# Editing a nanobody against a Paragonimus UPF0506 protein

A small, cysteine-rich protein poses an awkward chemical problem when the binding site is mostly loop. Phenylalanine rings that favor burial lie among charged side chains and backbone groups that need hydrogen-bond partners, and a binder has to cover the first without stranding the others. The target here is a UPF0506 domain-containing protein from Paragonimus, and the binder is a 125-residue nanobody. All structures and outcomes below are computed predictions, unverified by measurement.

Target sequence: MMTGCVIFWSVLLLLTVKEARADDCKEVGEICDGTVFNRCCGELRCQRTFTSRGTCRQCIANGYLCGTDSHCCSKNCYFFQCRS

Starting nanobody: EVQLLESGGGLVQPGGSLRLSCAASGRTFSLGLMGWFRQAPGKGREFVATIIWIMGITYYGDSVKGRFTISRDNSKNTAYLQMNSLRAEDTAVYYCAAFDKSDSDGPGGVLYNYWGQGTQVTVSS

In silico complex, binder last:
């Protein structure tokens, strides 16, 4: 009985998170903020600055906020900004 | 894994000041960013301030610029938010957030990947 509840809670959490992500994730051009609460769908990236919300893109243009090289269209992320 | 512990919230009168602290613990060797977001009742989370950890460069939301100051103590892995000239509209739960560079962006371009539990700041006459 307790084992069944734990399994259901774990599955429910996964389903809830999956459904929320699928329902709430942002498509190309939609507004995002770089947090889990307004995340872009799939491999899309949130093109934004530190102080502004942004829009979901395939890759991040120069001058915008990044976390790793591969996220930038230029493939160069220098101190949290994409650069050529 | 990074764990964030916020402190310093409370009740304050308009025009008053509070200082929030956020101590990062666990494996923090790749800490890239720390910052603050806030959420007022019935609203989404709003960006407040962030600091690029290694360089000390700071950014502020428009609504707090000139009144709030973020700083860090590198030896304690702690960020501070000094909030001056507080107004009623600053009333919110304040969340510390961090980005650990060793945990590359998660799905969907998430940059702030660690969050504290929040501390209440209430500005009321």
């Amino acid at each position: 009985m307790m084992t069944g509840c734990v399994i259901f809670w774990s599955v429910l959490l996964l389903l809830t998170v999956k459904e929320a992500r699928a329902d709430d994730c942002k498509e190309v051009g939609e507004i995002c903020d770089g947090t889990v609460f307004n995340r872009c769908c799939g491999e899309l990236r949130c093109q934004r600055t530190f102080t502004s919300r942004g829009t979901c893109r395939q890759c991040i243009a120069n001058g915008y906020l990044c976390g790793t090289d591969s996220h930038c269209c230029s493939k160069n992320c220098y101190f949290f900004q994409c650069r050529s | 894994e990074v764990q964030l512990l916020e402190s310093g919230g409370g009740l304050v009168q308009p025009g008053g000041s509070l200082r929030l602290s956020c101590a990062a613990s666990g494996r923090t060797f790749s800490l890239g960013l720390m910052g603050w977001f806030r959420q007022a009742p019935g609203k989404g989370r709003e960006f407040v301030a962030t600091i690029i950890w290694i360089m000390g460069i700071t950014y502020y939301g428009d609504s707090v610029k000139g009144r709030f100051t973020i700083s860090r103590d590198n030896s304690k892995n702690t960020a501070y938010l000094q909030m001056n000239s507080l107004r009623a509209e600053d009333t919110a739960v304040y969340y510390c957030a961090a980005f650990d560079k060793s945990d590359s962006d998660g799905p969907g371009g998430v940059l702030y990947n660690y969050w504290g539990q929040g501390t209440q700041v209430t500005v009321s006459s």

Numbering runs sequentially along each chain rather than by an antibody scheme. Residues belong to the binder unless marked as the target's.

At the start, L33, F47, T50, I52 and Y59 gather around target F50, while L33, I52, F99 and K101 meet target F80. Framework residues F37, R45 and W115 cover target T35 and F37. In CDR3, the long third binding loop, G108 and L111 form backbone hydrogen bonds with target C40 and G34, respectively. Each round edits the baseline, meaning the best design so far.

## Round 1: L33N, D105G and P107K

Carrying L33N, D105G and P107K, the binder is predicted to bind less well than the starting design, which remains the baseline. Beforehand, L33 lies against target F50 and F80, D105 has no stable partner, and P107 grazes target G42. The variant cannot be placed reliably, so its contacts are unknown. Polar asparagine may suit two aromatic rings poorly, but any of the edits could be responsible.

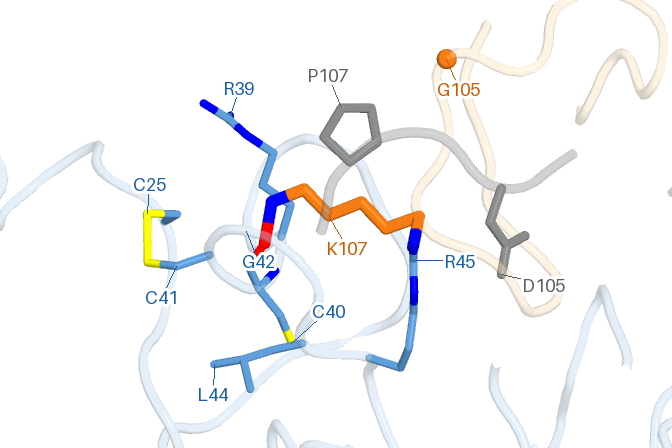
P107K and D105G near target C40, G42 and R45, with old side chains gray, new ones orange and target residues blue. Only one of the repeated predictions is pictured each time, with dashes for its possible hydrogen bonds; some don't hold up in repeat predictions, and the text doesn't count them.

## Round 2: I54D and G106Y

If the binder is given I54D and G106Y, it is expected to bind about as well as before. Position 54 makes no lasting contact as either residue. G106 only brushes target R45, whereas the tyrosine rests against target V36. That added contact brings no evident net gain, and neither edit is kept.

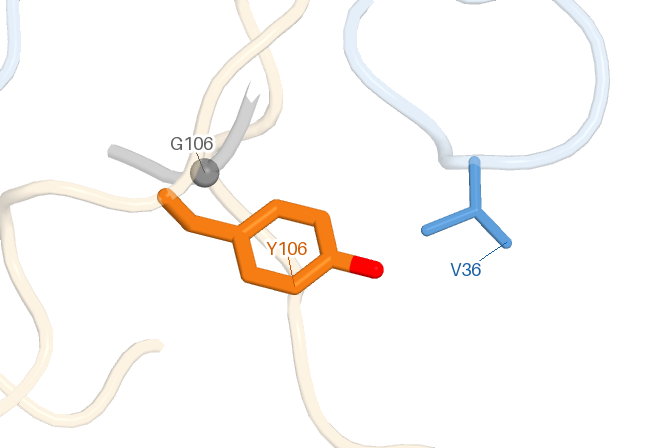
G106Y with target V36.

## Round 3: T50S and Y112R

Modelling T50S and Y112R suggests much poorer binding, and both are dropped. In the baseline, T50 touches target F50, and Y112 skims target G34, R48 and F50. No dependable pose emerges for the variant. Serine removes a methyl group beside a ring, while arginine brings positive charge near target R48; either could hurt.

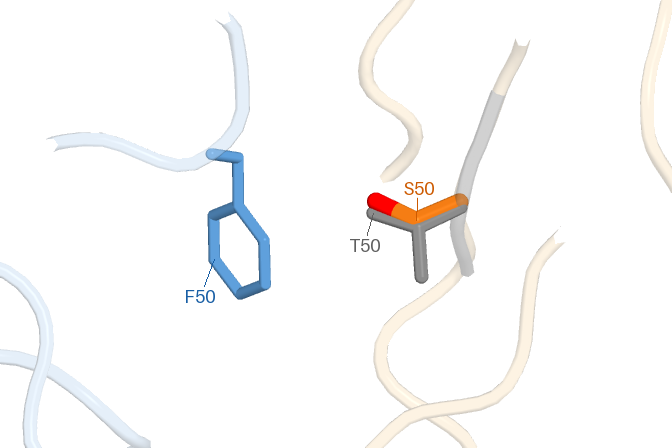
T50S beside target F50, with the variant laid onto the earlier design's pose.

## Round 4: F99V and L111I

In this model, F99V and L111I appear to leave the binder better at binding the target. F99 lies against target G67 and F80, but the smaller valine has no regular contact. L111 gives up its backbone bond to target G34 and its contact with target L65, and the isoleucine sits against target G34 and T35.

The whole pose shifts. D105 reaches target T68, the G106 backbone bonds to target H71, and G108 pairs with the backbone of target C46. Meanwhile L33 leaves target F80, F47 leaves target F50, and V110 leaves target T35. The new hydrogen bonds may outweigh these losses, though neither edit can be credited alone. Both enter the baseline.

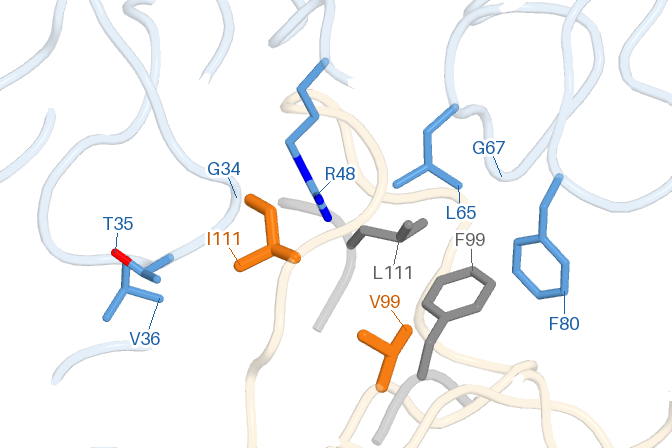
L111I and F99V with target G34, T35, L65, G67 and F80.

## Round 5: T50E, G106N and Y112F

With T50E, G106N and Y112F, the binder is predicted to bind far less readily, so the baseline stands. Before editing, the backbones of G106 and Y112 bond to target H71 and G34, respectively; afterwards, the binder's placement is uncertain. A charge near the aromatic patch, a less flexible loop and a missing tyrosine hydroxyl are all possible causes.

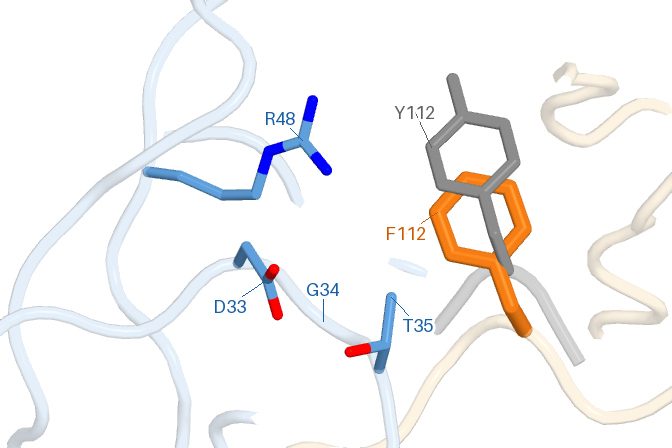
Y112F with target D33, G34, T35 and R48.

## Round 6: D100N

Relative to the baseline, D100N makes the nanobody a poorer predicted binder, and it is set aside. Neither residue holds a target contact, yet the pose moves. Hydrogen bonds from G106, G108 and V110 to target H71, C46 and R48 disappear. Instead, G108 and G109 pair with the backbone of target C40 and L44, and L33 regains target F80. Removing the charge may act indirectly, by changing how CDR3 sits.

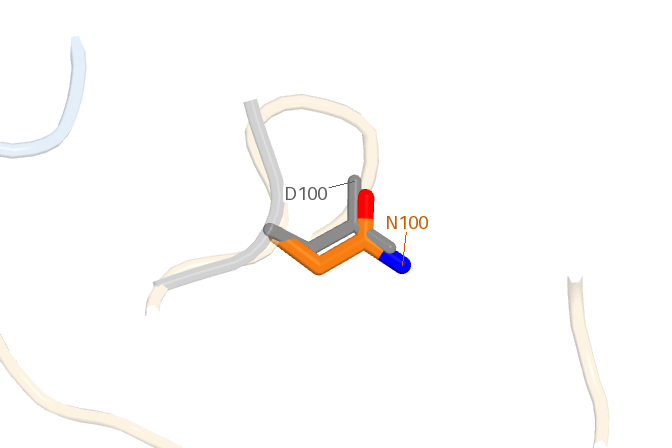
D100N, with the old binder laid onto the new pose and no target residue near enough to draw.

## Round 7: Y59N

Carrying Y59N, the binder is severely impaired in predicted binding, and the edit is discarded. Y59 rests on target F50 and T51, while the asparagine variant finds no convincing pose. This lone edit shows that the position matters in the model, probably because a short amide cannot replace the broad face of an aromatic ring.

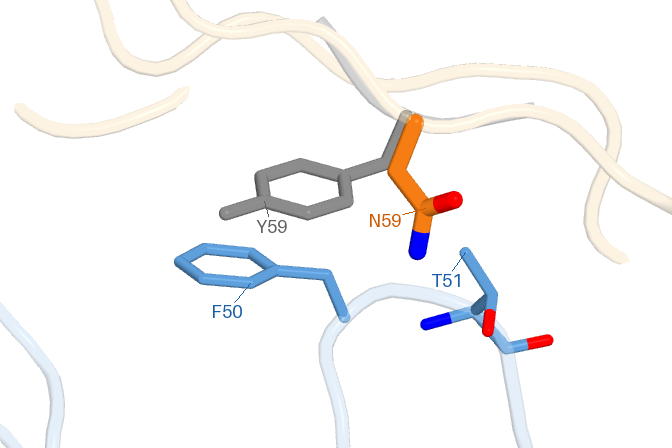
Y59N beside target F50 and T51, with the variant laid onto the earlier design's pose.

## Round 8: P107N and Y112P

Given P107N and Y112P, the binder is expected to bind far worse, and neither is retained. P107 lightly touches target G42 and E43, and Y112 pairs with the backbone of target G34. The new contacts cannot be trusted. Proline lacks a backbone NH and restricts chain geometry, so it could disrupt that pairing, although P107N may also contribute.

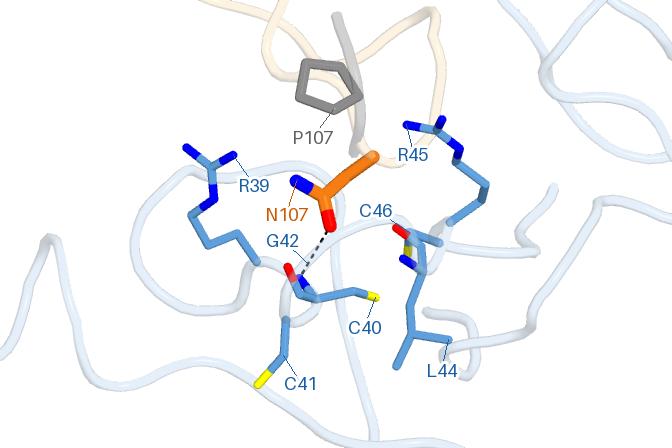
P107N near target C40, G42, R45 and C46.

## Round 9: S104V

Modelling S104V suggests much weaker binding, so serine stays. S104 only just reaches target G67 and H71, and the variant has no well-defined pose. Such faint contacts do not explain so large a loss. Perhaps the branched, nonpolar valine disfavors the loop's bound shape.

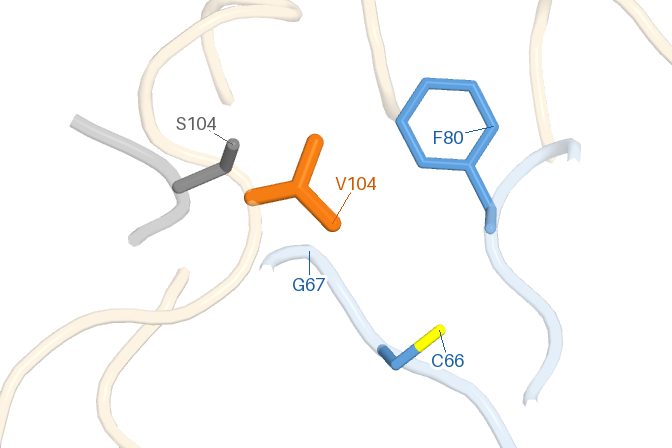
S104V with target C66, G67 and F80.

## Round 10: Y59F, P107Q and Y112Q

In this model, Y59F, P107Q and Y112Q leave the binder far worse at binding, and the baseline holds. They alter the ring on target F50 and T51, the proline near target G42 and E43, and the residue bonded to target G34. No reliable arrangement results. Phenylalanine keeps the ring at position 59, but the accompanying edits obscure whether that is enough.

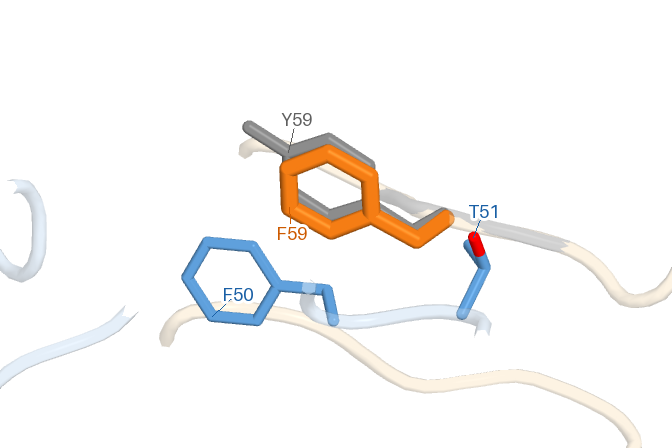
Y59F beside target F50 and T51, with the variant laid onto the earlier design's pose.

## Round 11: G108Y

With G108Y, the modelled binder engages the target far less readily, so glycine remains. G108 bonds backbone to backbone with C46, in a target strand, whereas the variant cannot be positioned with confidence. Glycine permits close approach and unusual backbone angles, and tyrosine plausibly interferes with one or both.

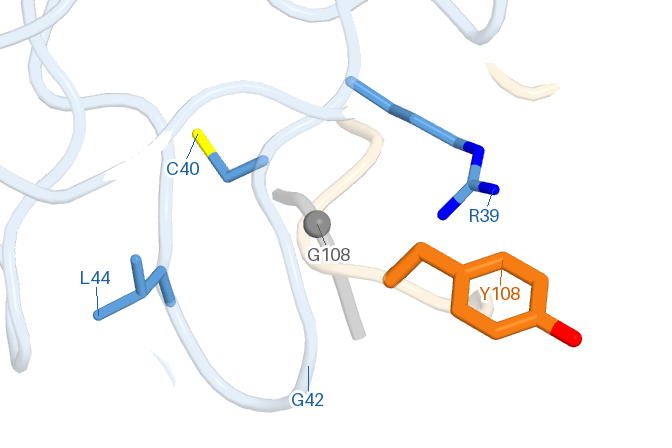
G108Y with target R39, C40, G42 and L44.

## Round 12: Y59K and G108R

Relative to the baseline, Y59K and G108R make a much poorer predicted binder, and both are rejected. Y59 normally covers target F50 and T51, and G108 bonds to target C46; the variant's contacts are unresolved. The result fits the earlier single edits at these positions, though it cannot divide the cost between lost ring and lost glycine.

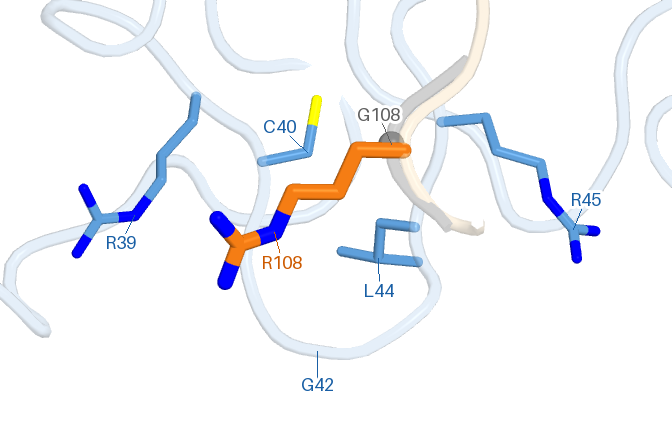
G108R near target R39, C40, L44 and R45.

## Round 13: Y112H

Carrying Y112H, the binder is predicted to be greatly impaired, and tyrosine is kept. Y112 shares a backbone hydrogen bond with target G34. Histidine could in principle do the same, yet no trustworthy pose is found. The bond alone therefore does not explain the result; the larger tyrosine ring may help hold the backbone in place.

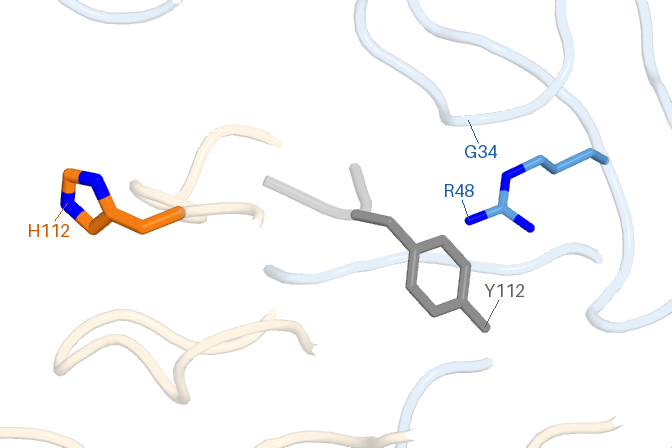
Y112H near target G34 and R48, with the variant laid onto the earlier design's pose.

## Round 14: S30G, D100N and D105N

If the binder is given S30G, D100N and D105N, it is expected to bind better, and all three join the baseline. Positions 30 and 100 have no persistent target contact before or after, and N105 lies against target T68 just as D105 does. The contacts leave the gain unexplained. Two negative charges leave CDR3, but D100N alone is unfavorable in round 6, so charge removal is no general rule. Its companions apparently offset or alter its effect.

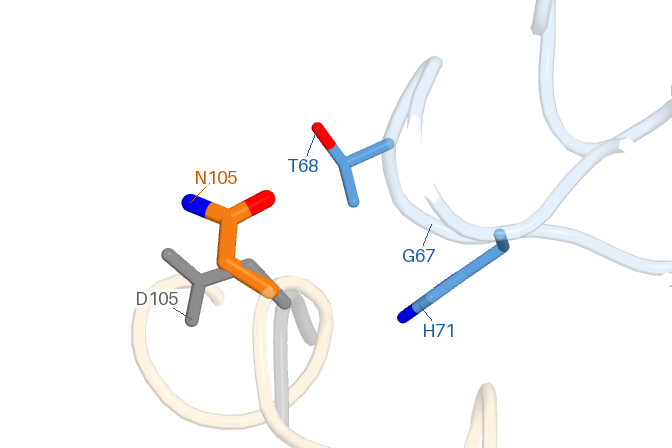
D105N with target G67, T68 and H71.

## Round 15: L33G and G106S

Modelling L33G and G106S points to far poorer binding, and neither goes forward. L33 contacts target F50, and the G106 backbone bonds to target H71; the variant's pose is uncertain. Removing leucine probably uncovers part of the aromatic patch. Serine might also constrain the loop, although round 2 accommodates a tyrosine there, before the pose shifts.

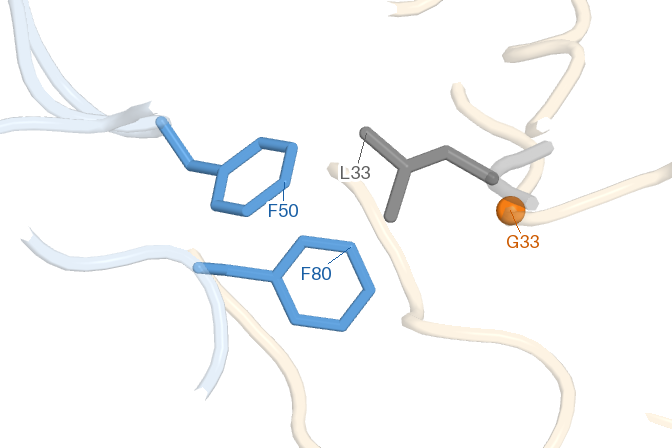
L33G with target F50 and F80.

## Round 16: G32A

In this model, G32A appears to improve binding, and it is adopted. Neither glycine nor alanine touches the target consistently, and I111 loses its contact with target T35, so the contacts offer no explanation. Alanine may steady the first binding loop next to L33.

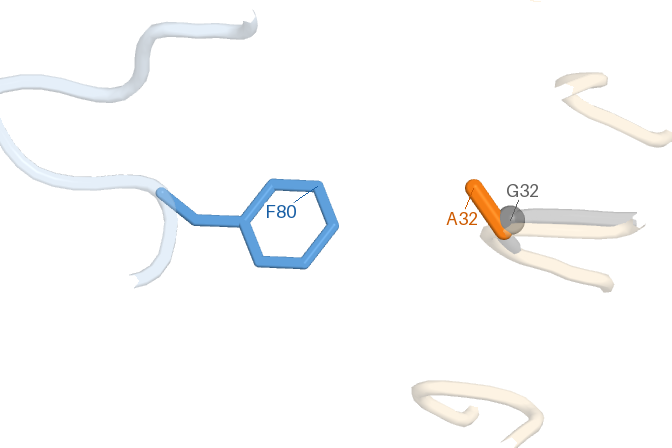
G32A with target F80.

## What the target wants from a binder

The best design carries S30G, G32A, F99V, D100N, D105N and L111I, and is predicted to bind far better than the starting nanobody.

Final sequence: EVQLLESGGGLVQPGGSLRLSCAASGRTFGLALMGWFRQAPGKGREFVATIIWIMGITYYGDSVKGRFTISRDNSKNTAYLQMNSLRAEDTAVYYCAAVNKSDSNGPGGVIYNYWGQGTQVTVSS

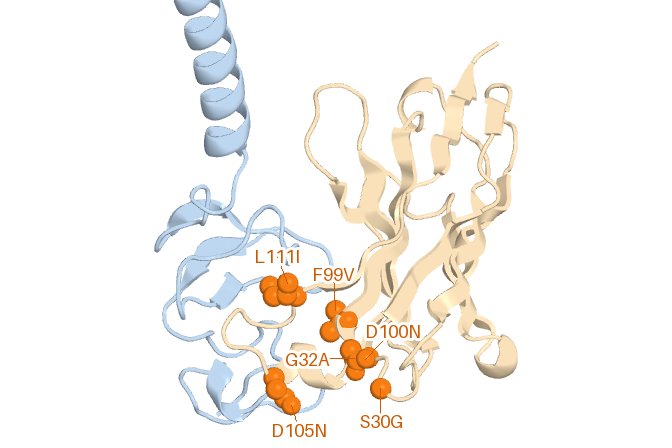
The whole final complex, with the target pale blue, the binder pale orange and side chains that differ from the start as orange spheres.

The predictions favor nonpolar and aromatic cover for the target's phenylalanines. L33 and I52 meet target F50 and F80, M55 meets target F79, and Y59 spans target F50 and T51, with F47 also against that threonine. The case for a ring is strongest at position 59. Framework residues F37, R45 and W115 cover target T35 and F37, although no round tests them.

They also favor a CDR3 that presents its backbone to the target. G106, P107, G108, V110 and Y112 make backbone hydrogen bonds with target H71, R45, C46, R48 and G34, respectively, and V110 also lies against target L65 and C66. Single edits support keeping a small serine at 104, glycine at 108 and tyrosine at 112.

The changes to avoid, on these predictions, are bulk at 108, valine at 104, replacement of Y112 and, with less certainty beyond position 59, smaller or more polar residues around target F50. The favorable rounds mostly alter residues that end up without a stable target contact, which suggests that the gains come from how the loops are held while the main contact residues stay in place.